Researcher: The target is a HEPN AbiU2-like domain-containing protein from Chromobacteriaceae, possibly just one domain of it. Where does our minibinder sit?

Target: MTEQQEDYIHLSVCINQLNHAWKTLNLVKNTKDNPLSGPAFCYGLIEYTRAYTTSRGTIKRKRKLDQKWIPSKYLALHNRIIDARDKIHAHSDLTTLEAFLHIDRANNTKPISMIQNNINGLEELENIEDIIHLIEETLNKLYMEQELLEASLKF

Starting binder: SLEALIEEIVEEVRSMSKEEILAYLEEVKRNNPDAKPELQVLELPDGRAIFVFGIAGTLIVIPVDENGNVSVRVREYPFNQ

Structure prediction before any mutation:
Amino acid sequence: MTEQQEDYIHLSVCINQLNHAWKTLNLVKNTKDNPLSGPAFCYGLIEYTRAYTTSRGTIKRKRKLDQKWIPSKYLALHNRIIDARDKIHAHSDLTTLEAFLHIDRANNTKPISMIQNNINGLEELENIEDIIHLIEETLNKLYMEQELLEASLKF
Amino acid sequence: SLEALIEEIVEEVRSMSKEEILAYLEEVKRNNPDAKPELQVLELPDGRAIFVFGIAGTLIVIPVDENGNVSVRVREYPFNQ
């Protein structure tokens, strides 16, 4: 696979990750009084950070999304979200925790309590509109880059 | 209307050179700030170029081959639902 093909695939994966975060955060915004809004919000932040984490399992070379796509007005917000992810990783394996919350924990509050005790970033919930706008503005630029890369591969 | 603007852009760029397309799209960008226009350009060493122009939720993709032949595609920004 060429380097250009790997760039296109990686970008497409990042776009998908940001869209997933966007969807999660819009759900949280639209269901504000749900007792799961805090945990869902933090999961949305984790989804957001995946695009900026070194890639694995998709392509041969390790890549992460460049910060150049982040609007300058949101760079401080972006950095706070990344910092919140780093503190979460220090306390737990988020992949395992996400699986438990999704599959079994409708009948058990322990994973929710564990998330509340171990998850940073919940203070950003009041900024959820700005986070959604950060994602939307980033995605718009990435969609343009995706079209540019696709056209360059088809020359 | 926005639709009319997009149709005009598509029609006008078909007969332009790369340099004319760049100048034209920069002018459209200056004249339509409320539509939040954006332009990305890739120039290749062999003379090919690709322009991607985003305006009001629409992407206009304009590849120009090494012989100056212009293609135009129009895409909508994906909805994230």

Modeller: Its strands lie against a helical stretch of the target, around Y143, M144, E147 and L148, and its tail reaches W22. Nothing here has been made or tested, so structures and outcomes are all computed. Swaps are always in the binder, and the residues they touch are the target's.

Researcher: What about Q to L at position 40, G to A at 54 and Y to R at 77?

Modeller: Q40 hydrogen-bonds to the backbone of K141 and E145 and rests on M144, which G54 grazes. Y77 covers N140, Y143 and M144. The mutant comes out far ahead in the prediction and becomes the working design. L40 and A54 both pack on M144, R77 keeps N140, and binder F79 gains a backbone hydrogen bond to N140. Greasy neighbours probably suit the methionine, though no swap is isolated.

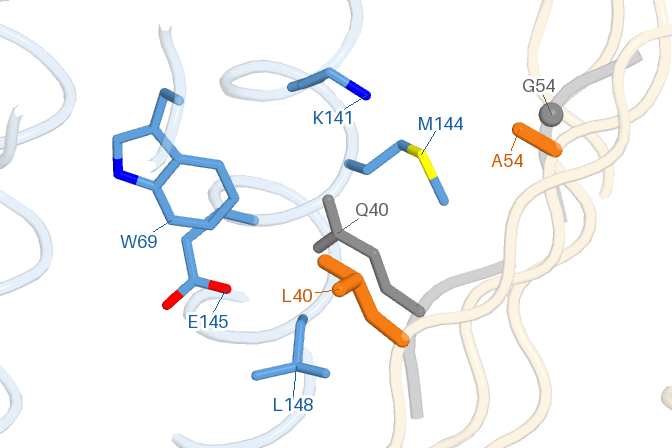
Q to L at 40 and G to A at 54 near M144, with old side chains gray, new ones orange and target residues blue. The close-ups each come from a single predicted structure, whose polar contacts are dashed; only those that persist from model to model count as bonds in the text.

Researcher: And R to F at 48 with F to N at 79?

Modeller: R48, on the second strand, touches F155, while F79 in the tail nestles among W22, E136, L139, N140 and Y143. This scores far below the working design, with no reliable placement. Asparagine may be too polar for that largely hydrophobic patch.

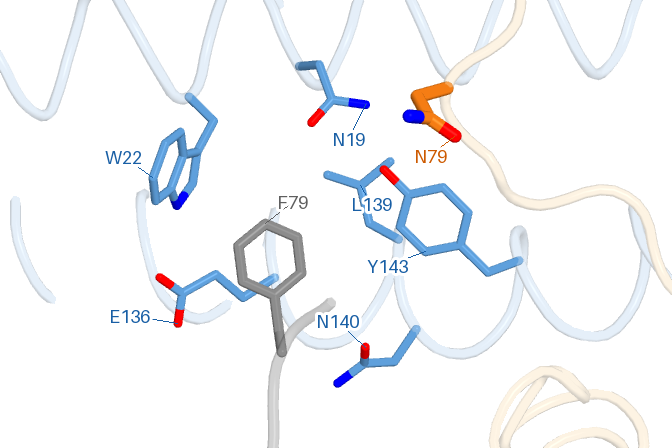
F to N at 79 near W22 and Y143, overlaid on the earlier pose.

Researcher: Suppose R goes to K at 48, and L to Q at 59?

Modeller: R48 leans on F155, and third-strand L59 on Y143. The mutant falls far behind in the prediction, and its position is uncertain. Glutamine may be a poor partner for the ring, but this mutant and the previous one both lose R48.

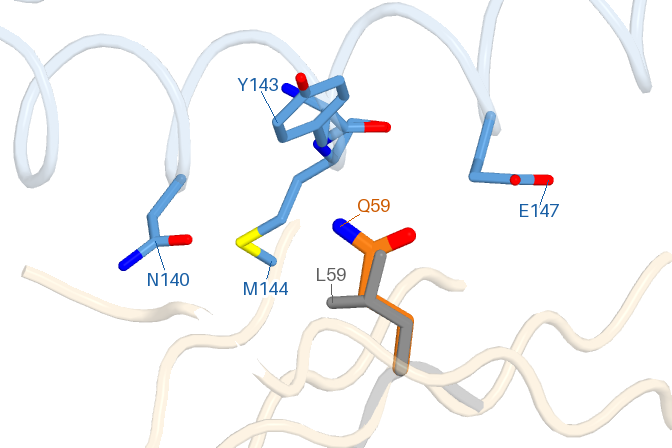
L to Q at 59 near Y143, overlaid on the earlier pose.

Researcher: How about L to A at 59, R to A at 73 and R to E at 75?

Modeller: L59 touches Y143. On the fourth strand, R73 brushes A151 and R75 forms a salt bridge with E147. It scores about level, so the working design stays. The binder sits differently, with A59 on P39 and neither A73 nor E75 in steady contact, so this says little about the original site.

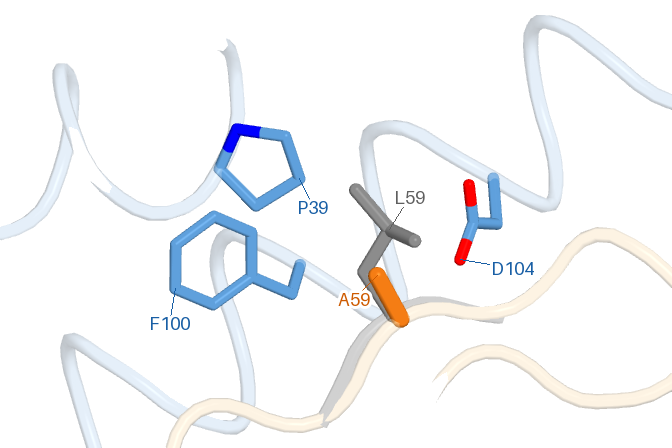
L to A at 59 near P39, with the old binder overlaid on the new pose.

Researcher: What of P to V at 63, R to D at 75 and Q to R at 81?

Modeller: Third-strand P63 rests on F155, R75 pairs with E147, and terminal Q81 skims E137 and N140. The modelled interaction gets much weaker. The binder shifts and lets go of F155, with V63 just reaching A151. R81 meets Y143 and pairs with E147, but D75 sits near that glutamate and probably repels it.

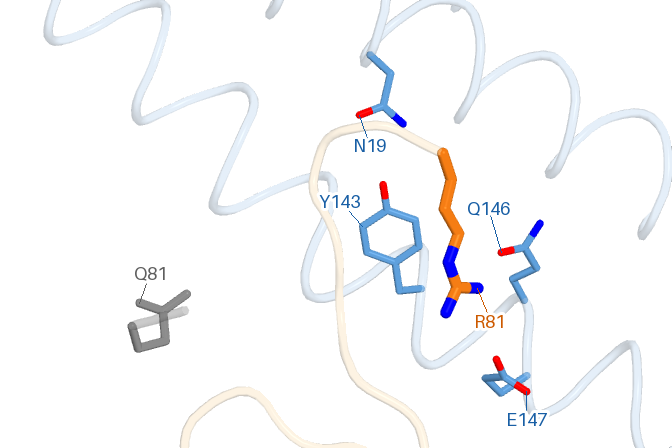
Q to R at 81 near Y143 and E147, with the old binder overlaid on the new pose.

Researcher: And V to T at 41 plus F to V at 53?

Modeller: Neither strand residue touches the target steadily. The mutant scores far below the working design and finds no convincing pose. Contacts don't explain that; these residues may support the binder's own fold.

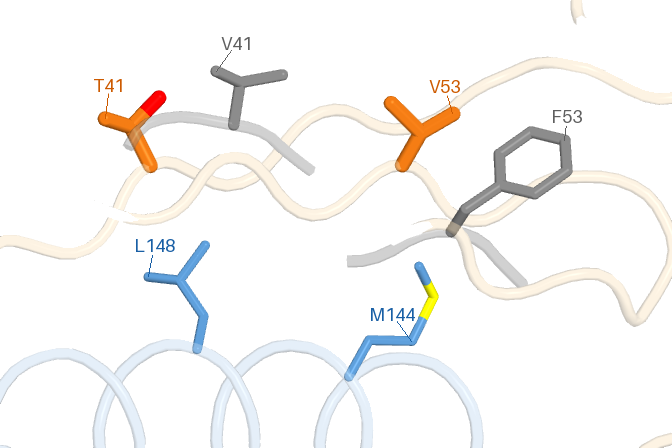
V to T at 41 and F to V at 53, with target M144 and L148, overlaid on the earlier pose.

Researcher: What if L becomes A at 42, and F becomes Y at 53?

Modeller: First-strand L42 lies against L148, while F53 has no lasting partner. This comes out far behind in the prediction, again without a dependable pose. Alanine offers less packing, and a hydroxyl at 53 might disturb the binder's core.

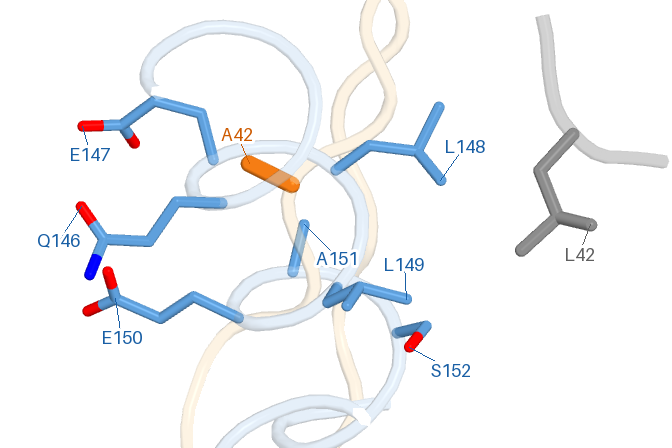
L to A at 42 near L148, overlaid on the earlier pose.

Researcher: What happens with F to V at 79 and N to A at 80?

Modeller: F79 fills the patch around W22 and Y143, and N80 has no steady contact. The modelled interaction gets stronger, making this the working design. V79 only grazes N19 and Y143, but A80 takes over W22. Binder R77 hydrogen-bonds to N140's backbone, and the backbone of binder Q81 to N19. Smaller side chains may let the tail settle.

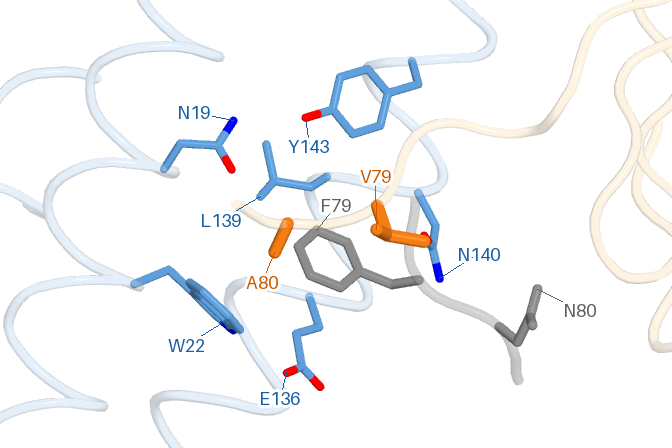
F to V at 79 and N to A at 80 near N19, W22 and Y143.

Researcher: Consider L to T at 39, L to S at 42 and P to V at 78.

Modeller: L39 brushes M144, L42 contacts L148, and P78 in the tail sits on Y143. It scores below the working design. T39 and S42 keep those partners, but V78 hardly reaches Y143 and binder R77 loses its hydrogen bond. Proline's rigidity may help position the tail.

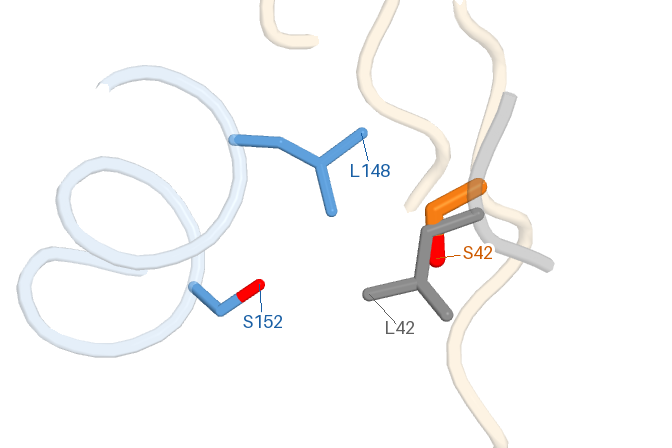
L to S at 42 near L148 and S152.

Researcher: And L to G at 44 with A to L at 80?

Modeller: L44, on the first strand, touches F155, and A80 touches W22. The mutant comes out behind in the prediction. L80 adds E136, L139 and Y143, yet the tail's hydrogen bonds to N140 and N19 disappear, and G44 barely reaches F155. Leucine may crowd the tail, or glycine may loosen the strand.

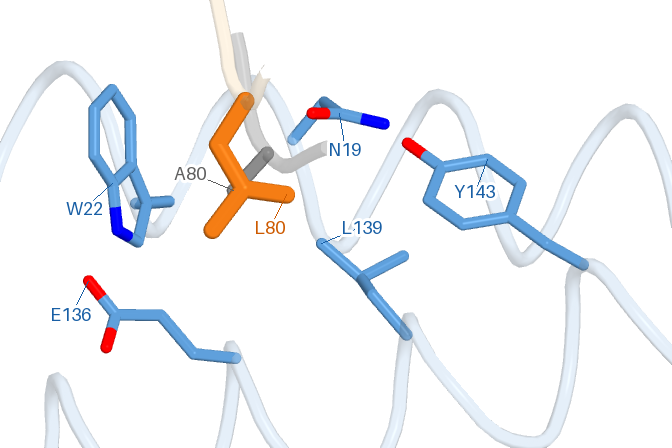
A to L at 80 near W22, L139 and Y143.

Researcher: How does L to R at 42 fare with R to K at 73?

Modeller: L42 packs on L148, and R73 lies near the similarly charged K154. This scores above the working design and replaces it. R42 keeps L148 and forms a salt bridge with E145, despite nearby K68. K73 pairs with E147, and binder D46 with K154, while binder L44 and R48 leave F155. Better charge matching probably helps, with arginine's long stem standing in for leucine.

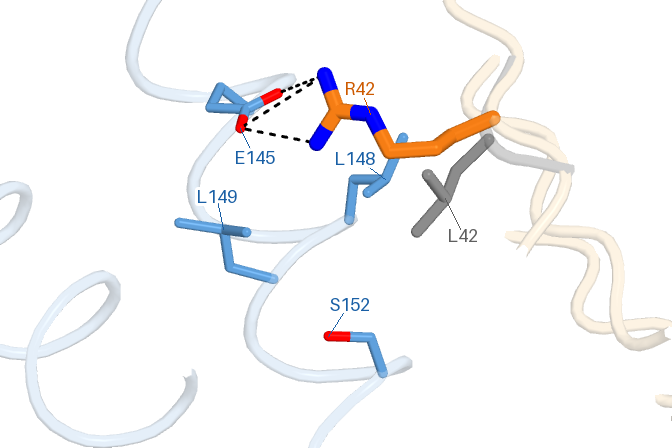
L to R at 42 near E145 and L148.

Researcher: What about R to Y at 75 and V to Y at 79?

Modeller: R75 now bridges to E147 and E150, while V79 skims N19 and Y143. The modelled interaction gets far weaker. The binder shifts, with Y75 on Y143 and Y79 grazing W22. Losing the positive charge beside those glutamates is a likely cost.

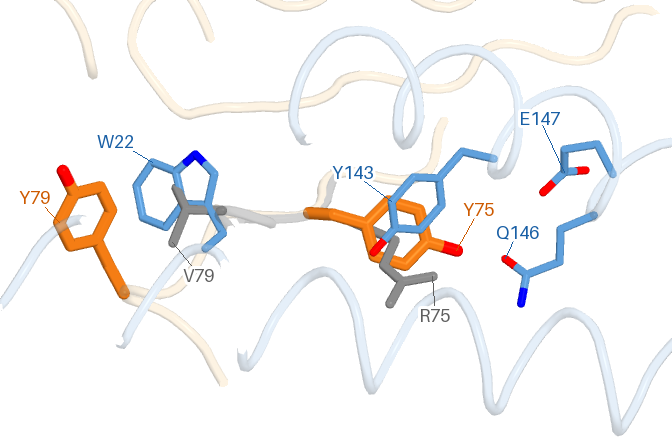
R to Y at 75 and V to Y at 79 near W22, Y143 and E147, with the old binder overlaid on the new pose.

Researcher: And L to Y at 40 with V to Y at 61?

Modeller: L40 rests on M144, E145 and L148, and third-strand V61 on E147. The mutant lands far behind in the prediction, with no trustworthy pose. The rings may be too bulky between sheet and helix.

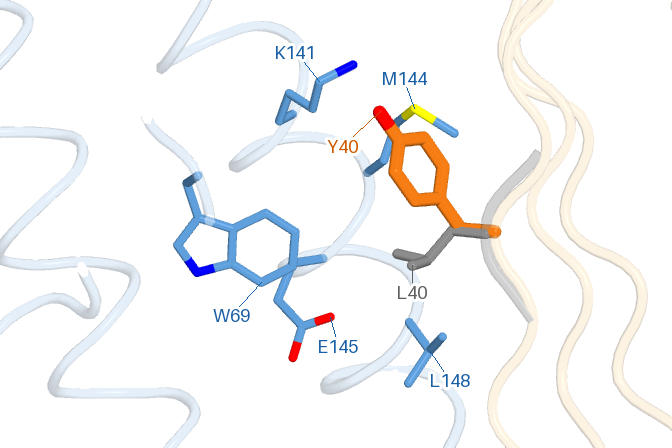
L to Y at 40 near M144 and L148, overlaid on the earlier pose.

Researcher: Suppose I becomes Y at 50, and A becomes Q at 54?

Modeller: On the second strand, I50 touches L148, A151 and S152, and A54 touches M144. It scores far below the working design. Both replacements keep those partners, and Q54 hydrogen-bonds to N140's backbone, but binder D46 loses K154 and binder R48 its hydrogen bond to S152. Extra bulk perhaps lifts that edge away.

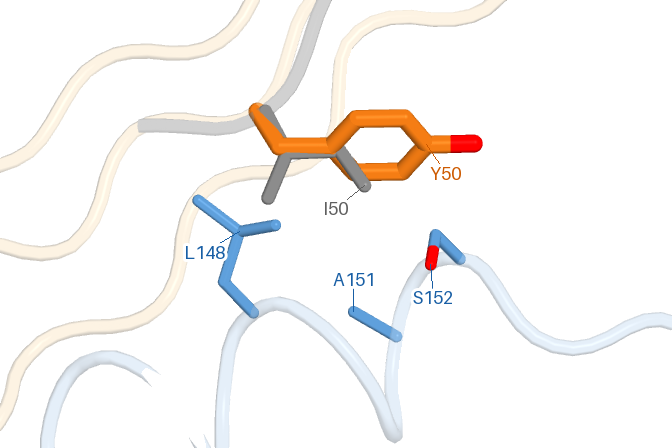
I to Y at 50 near L148, A151 and S152.

Researcher: What of R to D at 75 and R to F at 77?

Modeller: R75 pairs with E147 and E150, and R77 lies on N140. The modelled interaction weakens greatly, and no placement is convincing. Aspartate would face like charges in this pose, though F77 may contribute.

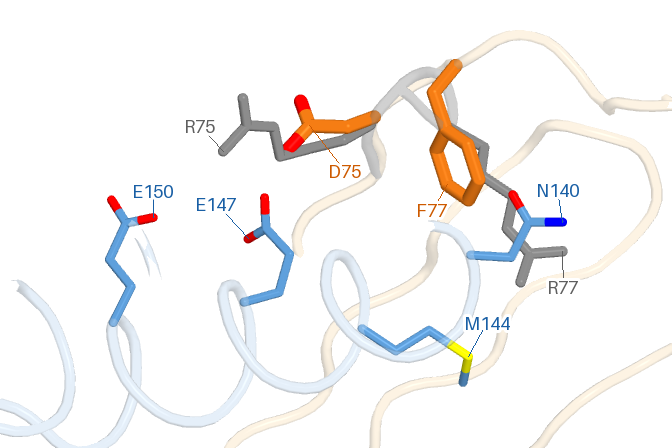
R to D at 75 and R to F at 77 near N140, E147 and E150, overlaid on the earlier pose.

Researcher: How about L to Y at 40 with V to A at 52?

Modeller: L40 and second-strand V52 share M144 and L148, and touch E145 and E147 respectively. This comes out far behind in the prediction. Y40 keeps only M144, A52 makes glancing contact, and binder E38 loses its salt bridge to K141. The snug central packing seems to be lost.

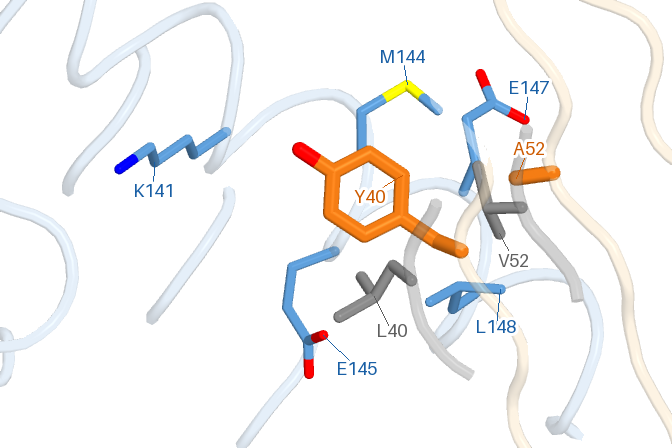
L to Y at 40 and V to A at 52 near M144 and L148.

Researcher: And L to I at 40 with R to P at 77?

Modeller: L40 spans M144, E145 and L148, while R77 meets N140. The mutant scores below the working design. I40 loses E145, and P77 touches Y143 instead of N140. Earlier branching may shorten the reach at 40, and proline may reshape the tail.

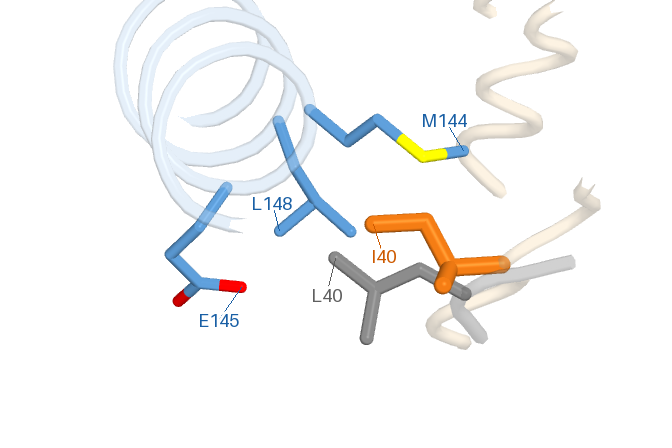
L to I at 40 near M144, E145 and L148.

Researcher: Which design is best overall, and what does this target want?

Modeller: The working design with L40, R42, A54, K73, R77, V79 and A80 comes out far ahead of the start in the prediction, with a confidently modelled interface.

Final binder: SLEALIEEIVEEVRSMSKEEILAYLEEVKRNNPDAKPELLVRELPDGRAIFVFAIAGTLIVIPVDENGNVSVKVRERPVAQ

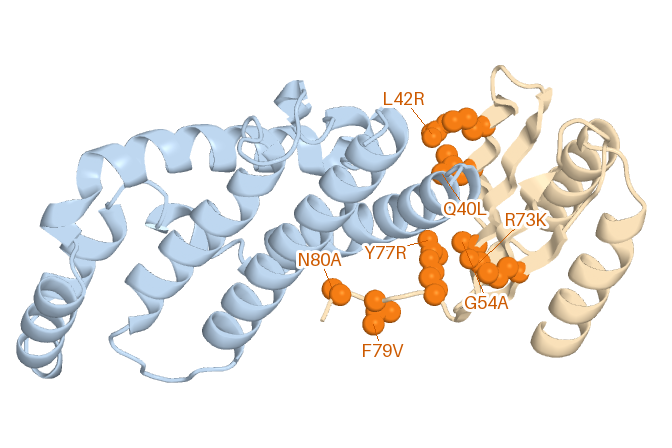
The final complex, with the target pale blue, the binder pale orange and changed side chains as orange spheres.

Modeller: The predictions favor compact hydrophobic side chains at the centre, with binder L40, I50, V52 and A54 covering target M144 and L148. Around them they favor opposite charges: binder R42, K73 and R75 facing E145, E147 and E150, and binder E38 and D46 facing K141 and K154. In the tail, they favor R77 on N140, P78 on Y143, and small residues at 79 and 80 near W22.

They disfavor added bulk at binder positions 40, 50, 54 and 61, an acid at 75 in this pose, and disturbing binder F53. Since every mutant combines swaps, each single-position preference remains an inference.